# Mutating a nanobody against a bacterial GTPase

Target, a bacterial GTPase or one domain of it: MSFRTHLESVVNQVEGALACSVMGFDGISVDTFQKDESAELDLNGAWVEYANLLTQLRNAAETLKTGTVSEVSVNSEKVLTVMRLVSPDYFLVLALHADGNFGKGRYVLRVTAPKVRAEL

Starting nanobody (numbered sequentially, not by an antibody scheme): QVQLQESGGGLVQAGGSLRLSCAVSGSSISLFIMGWYRQAPGKQREFVASIKALGGANYRDSVKGRFTISRDNAKNTVYLQMNSLKPEDTAVYYCNADRLFPLKSGEEDDYWGQGTQVTVSS

Modelled complex:
Amino acid sequence: MSFRTHLESVVNQVEGALACSVMGFDGISVDTFQKDESAELDLNGAWVEYANLLTQLRNAAETLKTGTVSEVSVNSEKVLTVMRLVSPDYFLVLALHADGNFGKGRYVLRVTAPKVRAEL
Amino acid sequence: QVQLQESGGGLVQAGGSLRLSCAVSGSSISLFIMGWYRQAPGKQREFVASIKALGGANYRDSVKGRFTISRDNAKNTVYLQMNSLKPEDTAVYYCNADRLFPLKSGEEDDYWGQGTQVTVSS
């Protein structure tokens, strides 16, 4: 309920945004808002892969003693993906078109994370 | 069932202009990076131009400044405006749709039109 409102707000504020999700590190999607035109895309499959990779990045950071991971982005030819940790168990993921507003996406996701955390 | 249909090709004198159109059915062009490729007889298909959802475009160096790719989401159509045409631009031009993410159904991510002939006479 209130997750959906926050996720929708992120997608609506960021030019080029496709979808925003709250994901568990166990690969289970808590909630997702995606534009109607993108509804046919298999975002859940992608988010499961990213949950696994983000877990490996957290383990690497622990081994390297570089501190807690807070944000990871994957900038690809077709899609930009920004992931921000919300809690030890959950993260936000925002997908954008490759020419979307990456900087605003990162900022909006950063300020949204504590709002989502408060509802967990 | 994504289908791409090119039109607007033809015979034109060097220095002239043509506008190619690619009408897409079966899906929204906003879910794709749309592009134009061309193939001259005896040569490999080569990249001409591509356009992203928000209008970011890329061009082959040899067409920069002469060709403009654009999109009309309301008509679900992509265009290639070709100005200052040269004989070396003679080719079959193909529209391409390259999907951002896989479908839930697992269907194809990459679609091509049948092509439209552009012939530039000297």

Every structure and effect reported here comes from a computed model of the complex, and none was measured.

## Round 1: D98→Q

The mutation D98→Q in CDR3 caused a large predicted loss. In the starting design, D98 formed a salt bridge with target K78, whereas the glutamine variant could not be placed reliably on the target. Glutamine can still form hydrogen bonds but has no charge, which suggested that pairing an acid with this lysine mattered. The starting design remained the parent sequence.

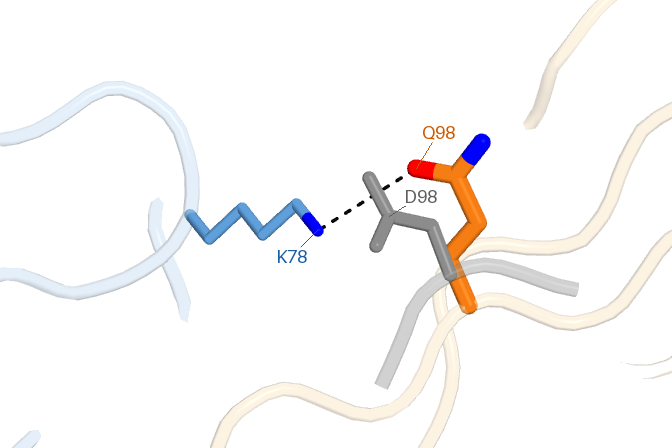
D98→Q beside target K78, with the old side chain in gray, the new one in orange and target residues in blue. In every panel, a dashed line is a polar contact in that particular model; a bond that most other predictions lack is treated as absent in the text.

## Round 2: L31→I/F101→M

With L31→I in CDR1 and F101→M in CDR3, predicted affinity rose. L31 had rested against target E37, S38, E40 and L41, and isoleucine kept only E40 and L41. Methionine preserved the phenylalanine's hydrophobic contacts with target L41, L43 and V79 but no longer reached A46.

Elsewhere, binder S30 lost its hydrogen bond to target E37, while binder R99 lost its salt bridge to target E40 and binder K104 its packing on that residue. These losses did not explain the gain, and neither mutation could be credited alone. Both entered the parent sequence.

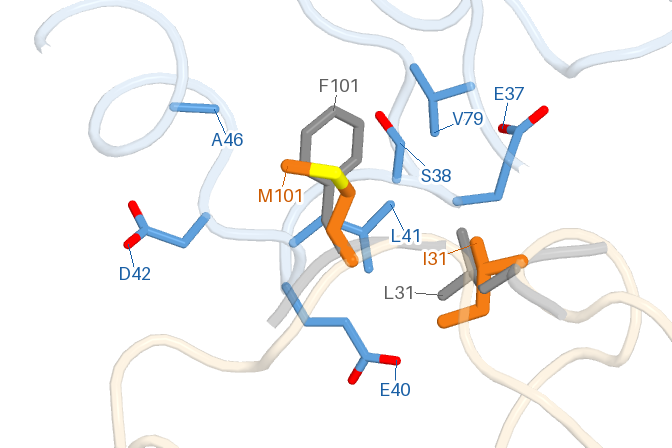
L31→I/F101→M with target E37, S38, E40, L41, D42, A46 and V79.

## Round 3: S27→N/I31→V

The CDR1 pair S27→N/I31→V weakened the modelled interaction. Asparagine maintained the serine's hydrogen bond to target E40. Valine stayed on target L41 but exchanged E40 for S38, and binder K104 regained its packing on E40. Being one carbon smaller, valine may have filled the site less well, although the asparagine could also have been responsible. Neither mutation was kept.

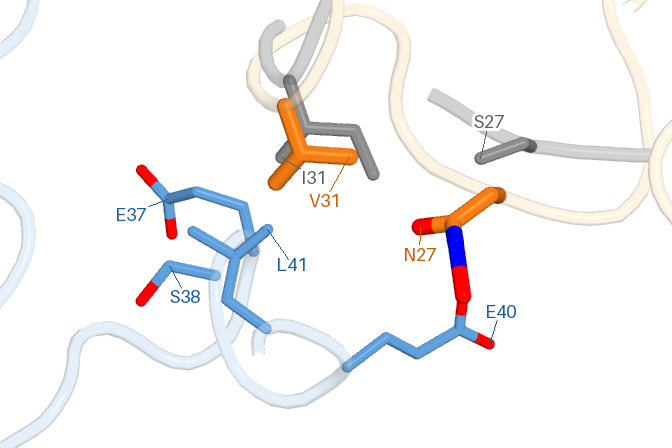
S27→N/I31→V with target E37, S38, E40 and L41.

## Round 4: L103→G

L103→G in CDR3 was predicted to be advantageous. The leucine had lain against target E40, while glycine only grazed E40 and D42. With that side chain gone, binder R99 recovered its salt bridge to E40 and binder K104 packed on it again. Binder E107 also came close to E40, putting two negative charges together.

A hydrophobic side chain is a poor partner for a carboxylate, and removing it plausibly gave the basic residues better access. G103 joined the parent sequence.

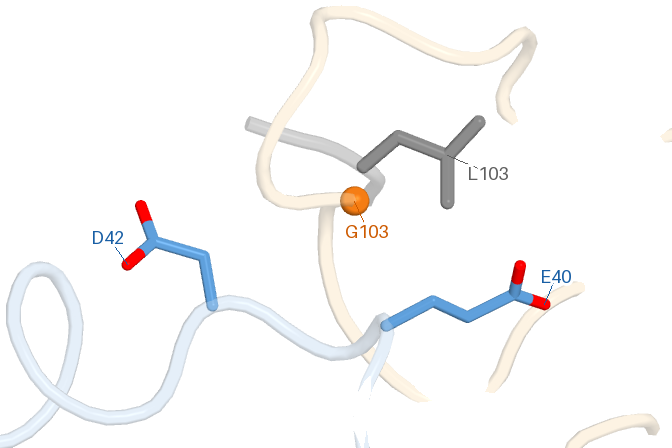
L103→G with target E40 and D42.

## Round 5: E107→N

Predicted affinity fell with E107→N in CDR3. The neutral asparagine made almost no contact with target E40, so the apparent repulsion between the two glutamates was gone. However, binder D98 lost packing against target K78. The contacts offered no clear explanation, though E107 may have helped hold the loop in shape. The parent sequence retained the glutamate.

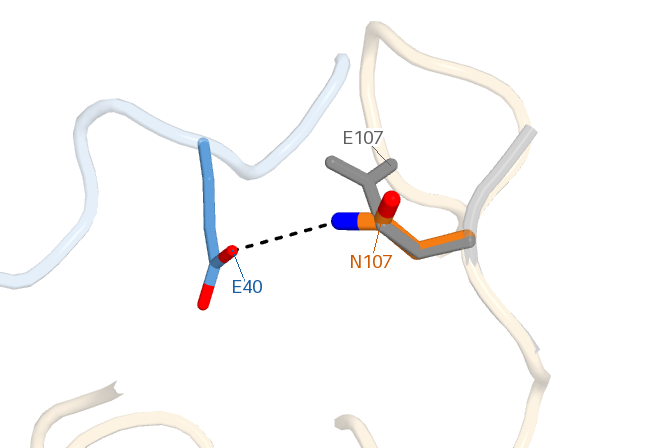
E107→N beside target E40.

## Round 6: G103→Q

G103→Q, in CDR3, produced a predicted loss. Glutamine settled against target E40, which glycine had hardly touched. Binder K104 lost its packing there, and binder E107 was no longer close to it. Both leucine and the polar glutamine had now fared worse than glycine, suggesting that the issue was room or backbone freedom more than polarity. Glycine stayed.

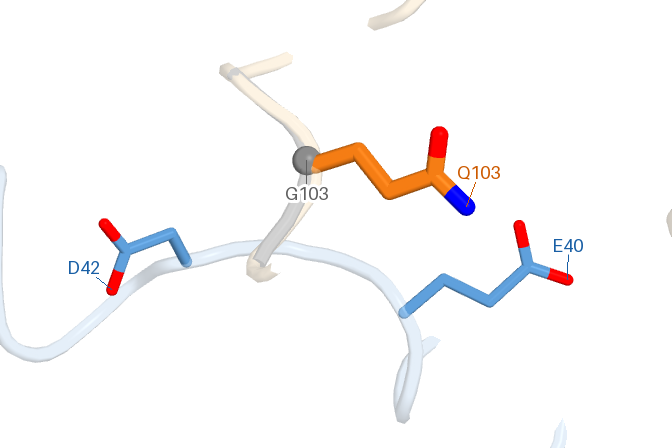
G103→Q with target E40 and D42.

## Round 7: I31→Y

After I31→Y in CDR1, the modelled interaction became much weaker. In the parent sequence, isoleucine contacted target S38, E40 and L41. Tyrosine instead reached L18, D36, A39 and L41 and hydrogen-bonded to the D36 backbone. Binder L54 also gained contact with target G100, and binder M101 with target W47.

At the same time, target E40 lost both its hydrogen bond from binder S27 and its salt bridge with binder R99, and binder D98 stopped packing on target K78. The large ring seemed to have shifted the nanobody, gaining new contacts at the expense of more useful ones. The mutation was discarded.

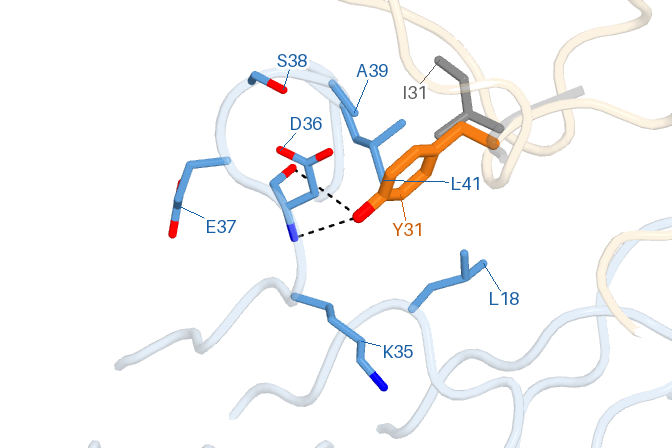
I31→Y with target L18, K35, D36, E37, S38, A39 and L41.

## Round 8: P102→R

P102→R in CDR3 gave a predicted gain. Proline had formed a backbone-to-backbone hydrogen bond with target D42. Arginine preserved that bond and added a salt bridge to the same residue, the likeliest source of the improvement on this acidic loop.

In the surrounding interface, binder I31 gained contact with target E37, binder S30 lost a backbone hydrogen bond to target H97, and binder K104 came off target L41. R102 was carried forward.

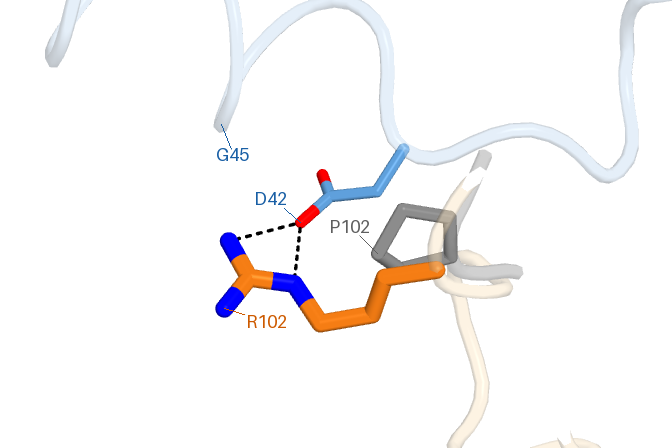
P102→R with target D42 and G45.

## Round 9: L100→E

The CDR3 mutation L100→E was predicted to be severely damaging. Leucine had nestled against target L18, L41 and K78, and with glutamate the model found no convincing binding arrangement. Although the lysine offered a possible charge partner, placing a carboxylate against two leucines probably cost too much in lost hydration and hydrophobic packing. The parent sequence was unchanged.

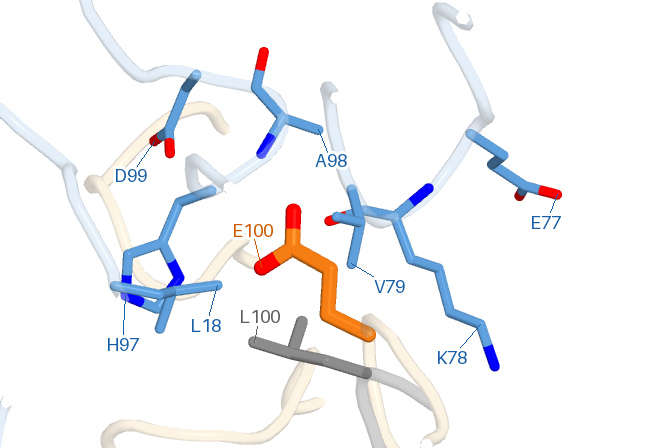
L100→E laid onto the parent's pose, with target L18, E77, K78, V79, H97, A98 and D99.

## Round 10: K52→H/M101→H

Combining K52→H in CDR2 with M101→H in CDR3 sharply lowered predicted affinity. K52 had lain along target A98 and D99, and M101 against target L41, L43 and V79. The variant had no trustworthy pose to compare with these.

Histidine is shorter than lysine and mostly neutral, so it may have suited the acidic D99 less well. It is also more polar than methionine, a likely drawback on a hydrophobic patch. Either mutation could have caused the loss, and both were dropped.

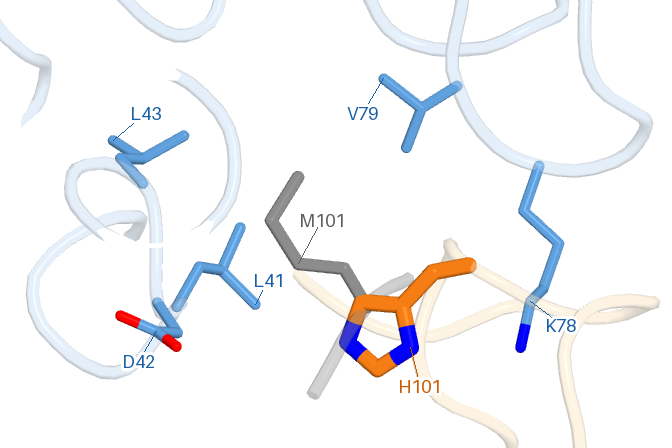
M101→H laid onto the parent's pose, with target L41, D42, L43, K78 and V79.

## Round 11: I31→V/L100→S

I31→V in CDR1 together with L100→S in CDR3 led to a large predicted loss. I31 had covered target E37, E40 and L41, and L100 had covered L18, L41 and K78. With both shortened, the placement of the nanobody became uncertain.

Each mutation removed nonpolar surface next to target L41. The result agreed with round 9 in pointing to a hydrophobic requirement at binder position 100, but the valine's share was unknown. Neither was adopted.

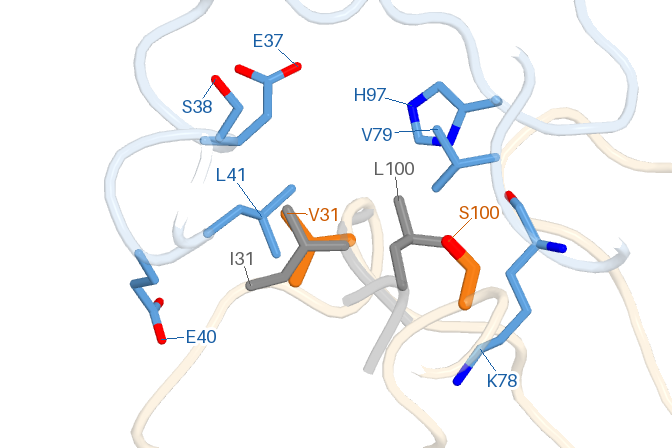
I31→V/L100→S laid onto the parent's pose, with target E37, S38, E40, L41, K78, V79 and H97.

## Round 12: S27→T

S27→T in CDR1 was predicted to be tolerated, with essentially no change. Threonine made the same hydrogen bond to target E40 as serine. Both carry a hydroxyl, and the extra methyl group apparently neither helped nor interfered. The parent sequence kept serine.

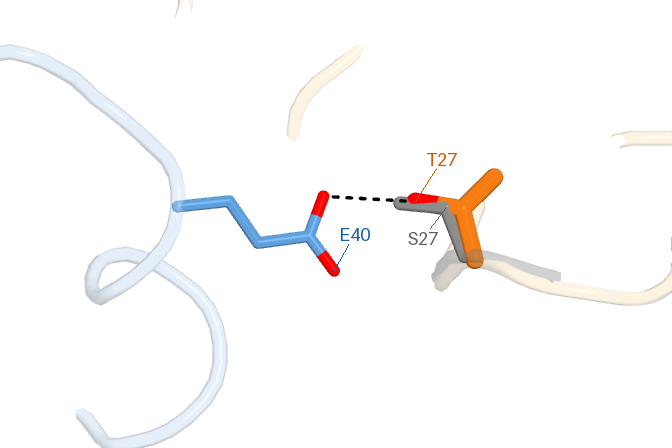
S27→T beside target E40.

## Round 13: A53→S/D98→W

With A53→S in CDR2 and D98→W in CDR3, predicted affinity fell steeply. A53 had touched target H97, and D98 had both packed and formed a salt bridge with target K78. No dependable complex emerged for the variant.

Tryptophan removed the negative charge and added considerable bulk. Round 1 made it the likelier cause, although the serine was not tested separately. Both mutations were set aside.

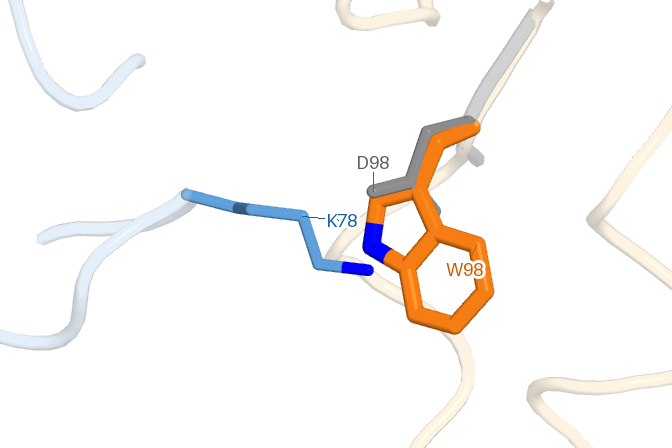
D98→W laid onto the parent's pose, beside target K78.

## Round 14: L54→I

L54→I in CDR2 left the modelled interaction about as strong as before. Like leucine, isoleucine lay against target E15, G16 and D99 and made a backbone hydrogen bond to D99. Binder S30 regained its backbone bond to target H97, while binder L100 and M101 lost contact with target K78 and V79, respectively. The site appeared indifferent to where the side chain branched, and leucine remained.

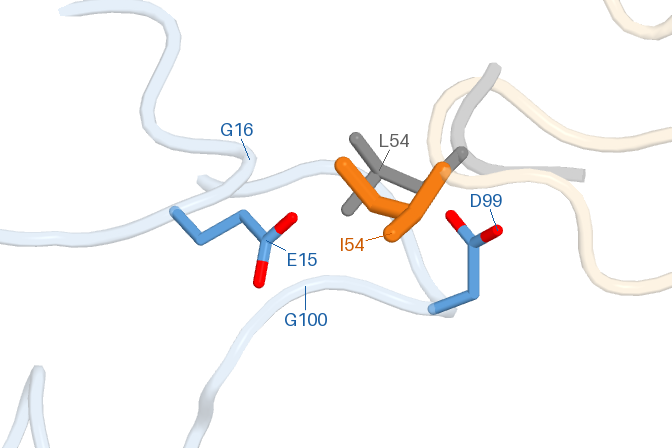
L54→I with target E15, G16, D99 and G100.

## Round 15: R99→T

The model predicted R99→T in CDR3 to be highly damaging. Arginine had formed a salt bridge with target E40, packed on L41 and made a backbone hydrogen bond to K78. Threonine kept only the backbone bond.

Binder L100 also lost contact with target K78, and new contacts from binder S30 to target H97 and from binder K104 to target L41 did not compensate. Since the salt bridge had disappeared in round 2 despite a predicted gain, arginine's long reach across L41 probably mattered alongside its charge. R99 was retained.

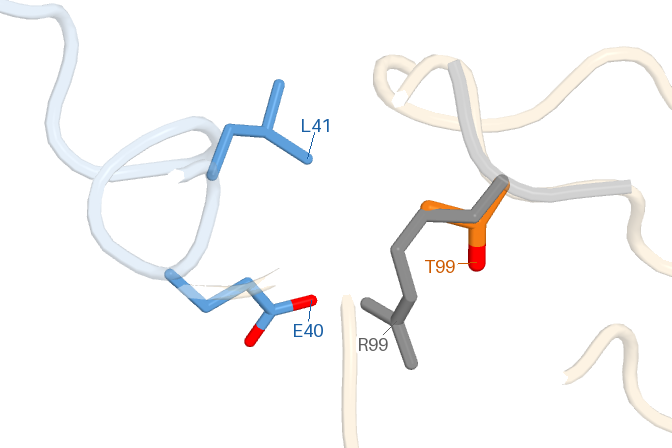
R99→T with target E40 and L41.

## Round 16: S28→T/A53→L/G55→I

S28→T in CDR1, with A53→L/G55→I in CDR2, made the modelled interaction far weaker. T28 packed on target E37, which serine had only brushed. L53 kept the alanine's contact with target H97 and added a backbone hydrogen bond to D99, while I55 preserved the glycine's backbone bond to D99.

Binder S30 and K104 gained contacts with target H97 and L41, respectively, but binder K52 came off target A98 and binder M101 off target V79. The contacts did not account for so large a loss. Added bulk may have strained the CDR2 turn, but no mutation was isolated, and all three were rejected.

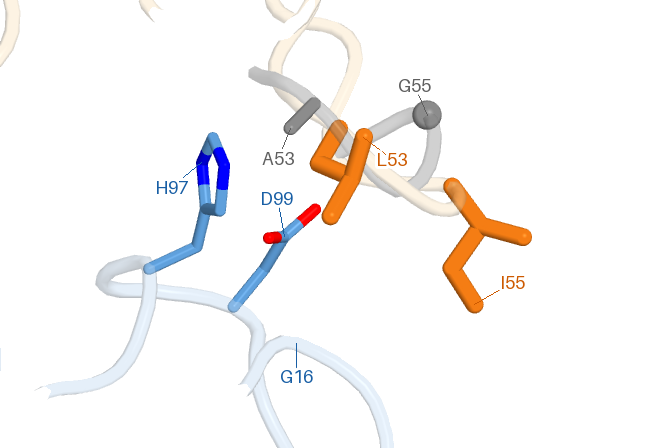
A53→L/G55→I with target G16, H97 and D99.

## Round 17: I31→F

A large predicted loss followed I31→F in CDR1. Isoleucine had fitted against target E37, E40 and L41, whereas the phenylalanine variant yielded no credible pose. Together with the tyrosine in round 7, this suggested that an aromatic ring was too bulky here, with or without a hydroxyl. I31 stayed in the parent sequence.

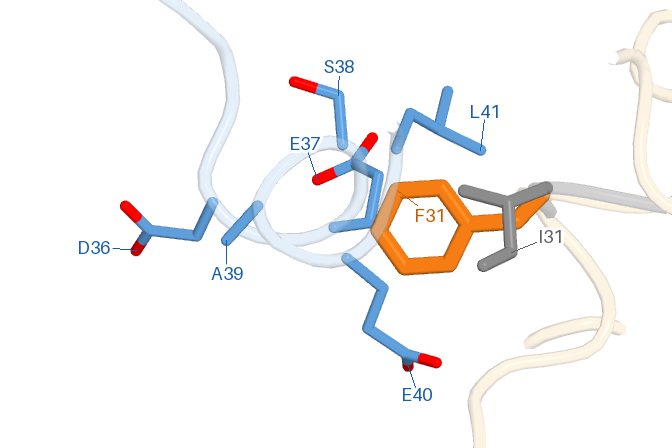
I31→F laid onto the parent's pose, with target D36, E37, S38, A39, E40 and L41.

## Round 18: S30→K/K52→R/A53→G

S30→K in CDR1, combined with K52→R/A53→G in CDR2, raised predicted affinity. S30 had made only glancing contact with target E37 and H97, whereas lysine packed on E37 and formed a backbone hydrogen bond to H97. R52 kept the lysine's contacts with target A98 and D99 and added a hydrogen bond to the backbone of target E77. G53 gave up the alanine's packing, only skimming H97 and D99, and binder L100 lost contact with target K78.

Long basic side chains plausibly suited this acidic surface, and glycine may have eased the turn, but their contributions could not be separated. All three were kept.

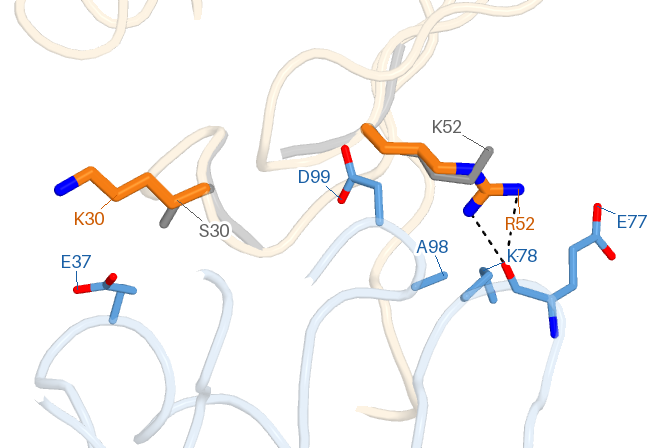
S30→K/K52→R with target E37, E77, K78, A98 and D99.

## The resulting design

The round 18 variant was the best overall, with a confidently modelled interface and a predicted affinity far above that of the start. It carried S30→K/L31→I/K52→R/A53→G/F101→M/P102→R/L103→G.

Final sequence: QVQLQESGGGLVQAGGSLRLSCAVSGSSIKIFIMGWYRQAPGKQREFVASIRGLGGANYRDSVKGRFTISRDNAKNTVYLQMNSLKPEDTAVYYCNADRLMRGKSGEEDDYWGQGTQVTVSS

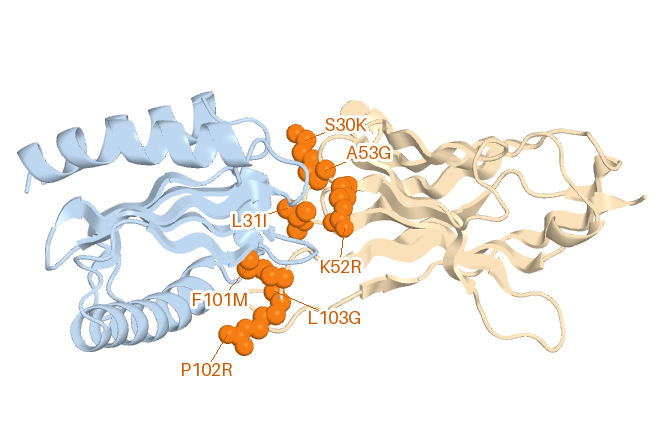
The whole final complex, with the target in pale blue, the nanobody in pale orange and the side chains that differ from the start as orange spheres.

## What the predictions favored

The predictions favored a CDR3 that matched both the target's charges and its hydrophobic patch. Binder D98 supplied an acid for target K78, while binder R99 and R102 supplied long basic side chains for target E40 and D42. Between them, binder L100 and M101 provided nonpolar surface for target L18, L41, L43 and V79. Glycine was the preferred residue at binder position 103, and E107 was worth keeping despite its apparent charge mismatch.

In CDR1, the models favored a small hydroxyl residue at position 27 and a medium-sized aliphatic one, isoleucine, at 31. In CDR2, leucine or isoleucine served at 54, and the backbone of residues 54 to 56 gripped target D99. K30, R52 and G53 were supported only as a group.

The binder changes to avoid, by these predictions, were removing the acid at 98, shortening the arginine at 99, placing a polar residue at 100, introducing an aromatic ring at 31 and adding bulk at 103. Histidines at 52 and 101 and large side chains at 53 and 55 were also disfavored, though only tested in combination.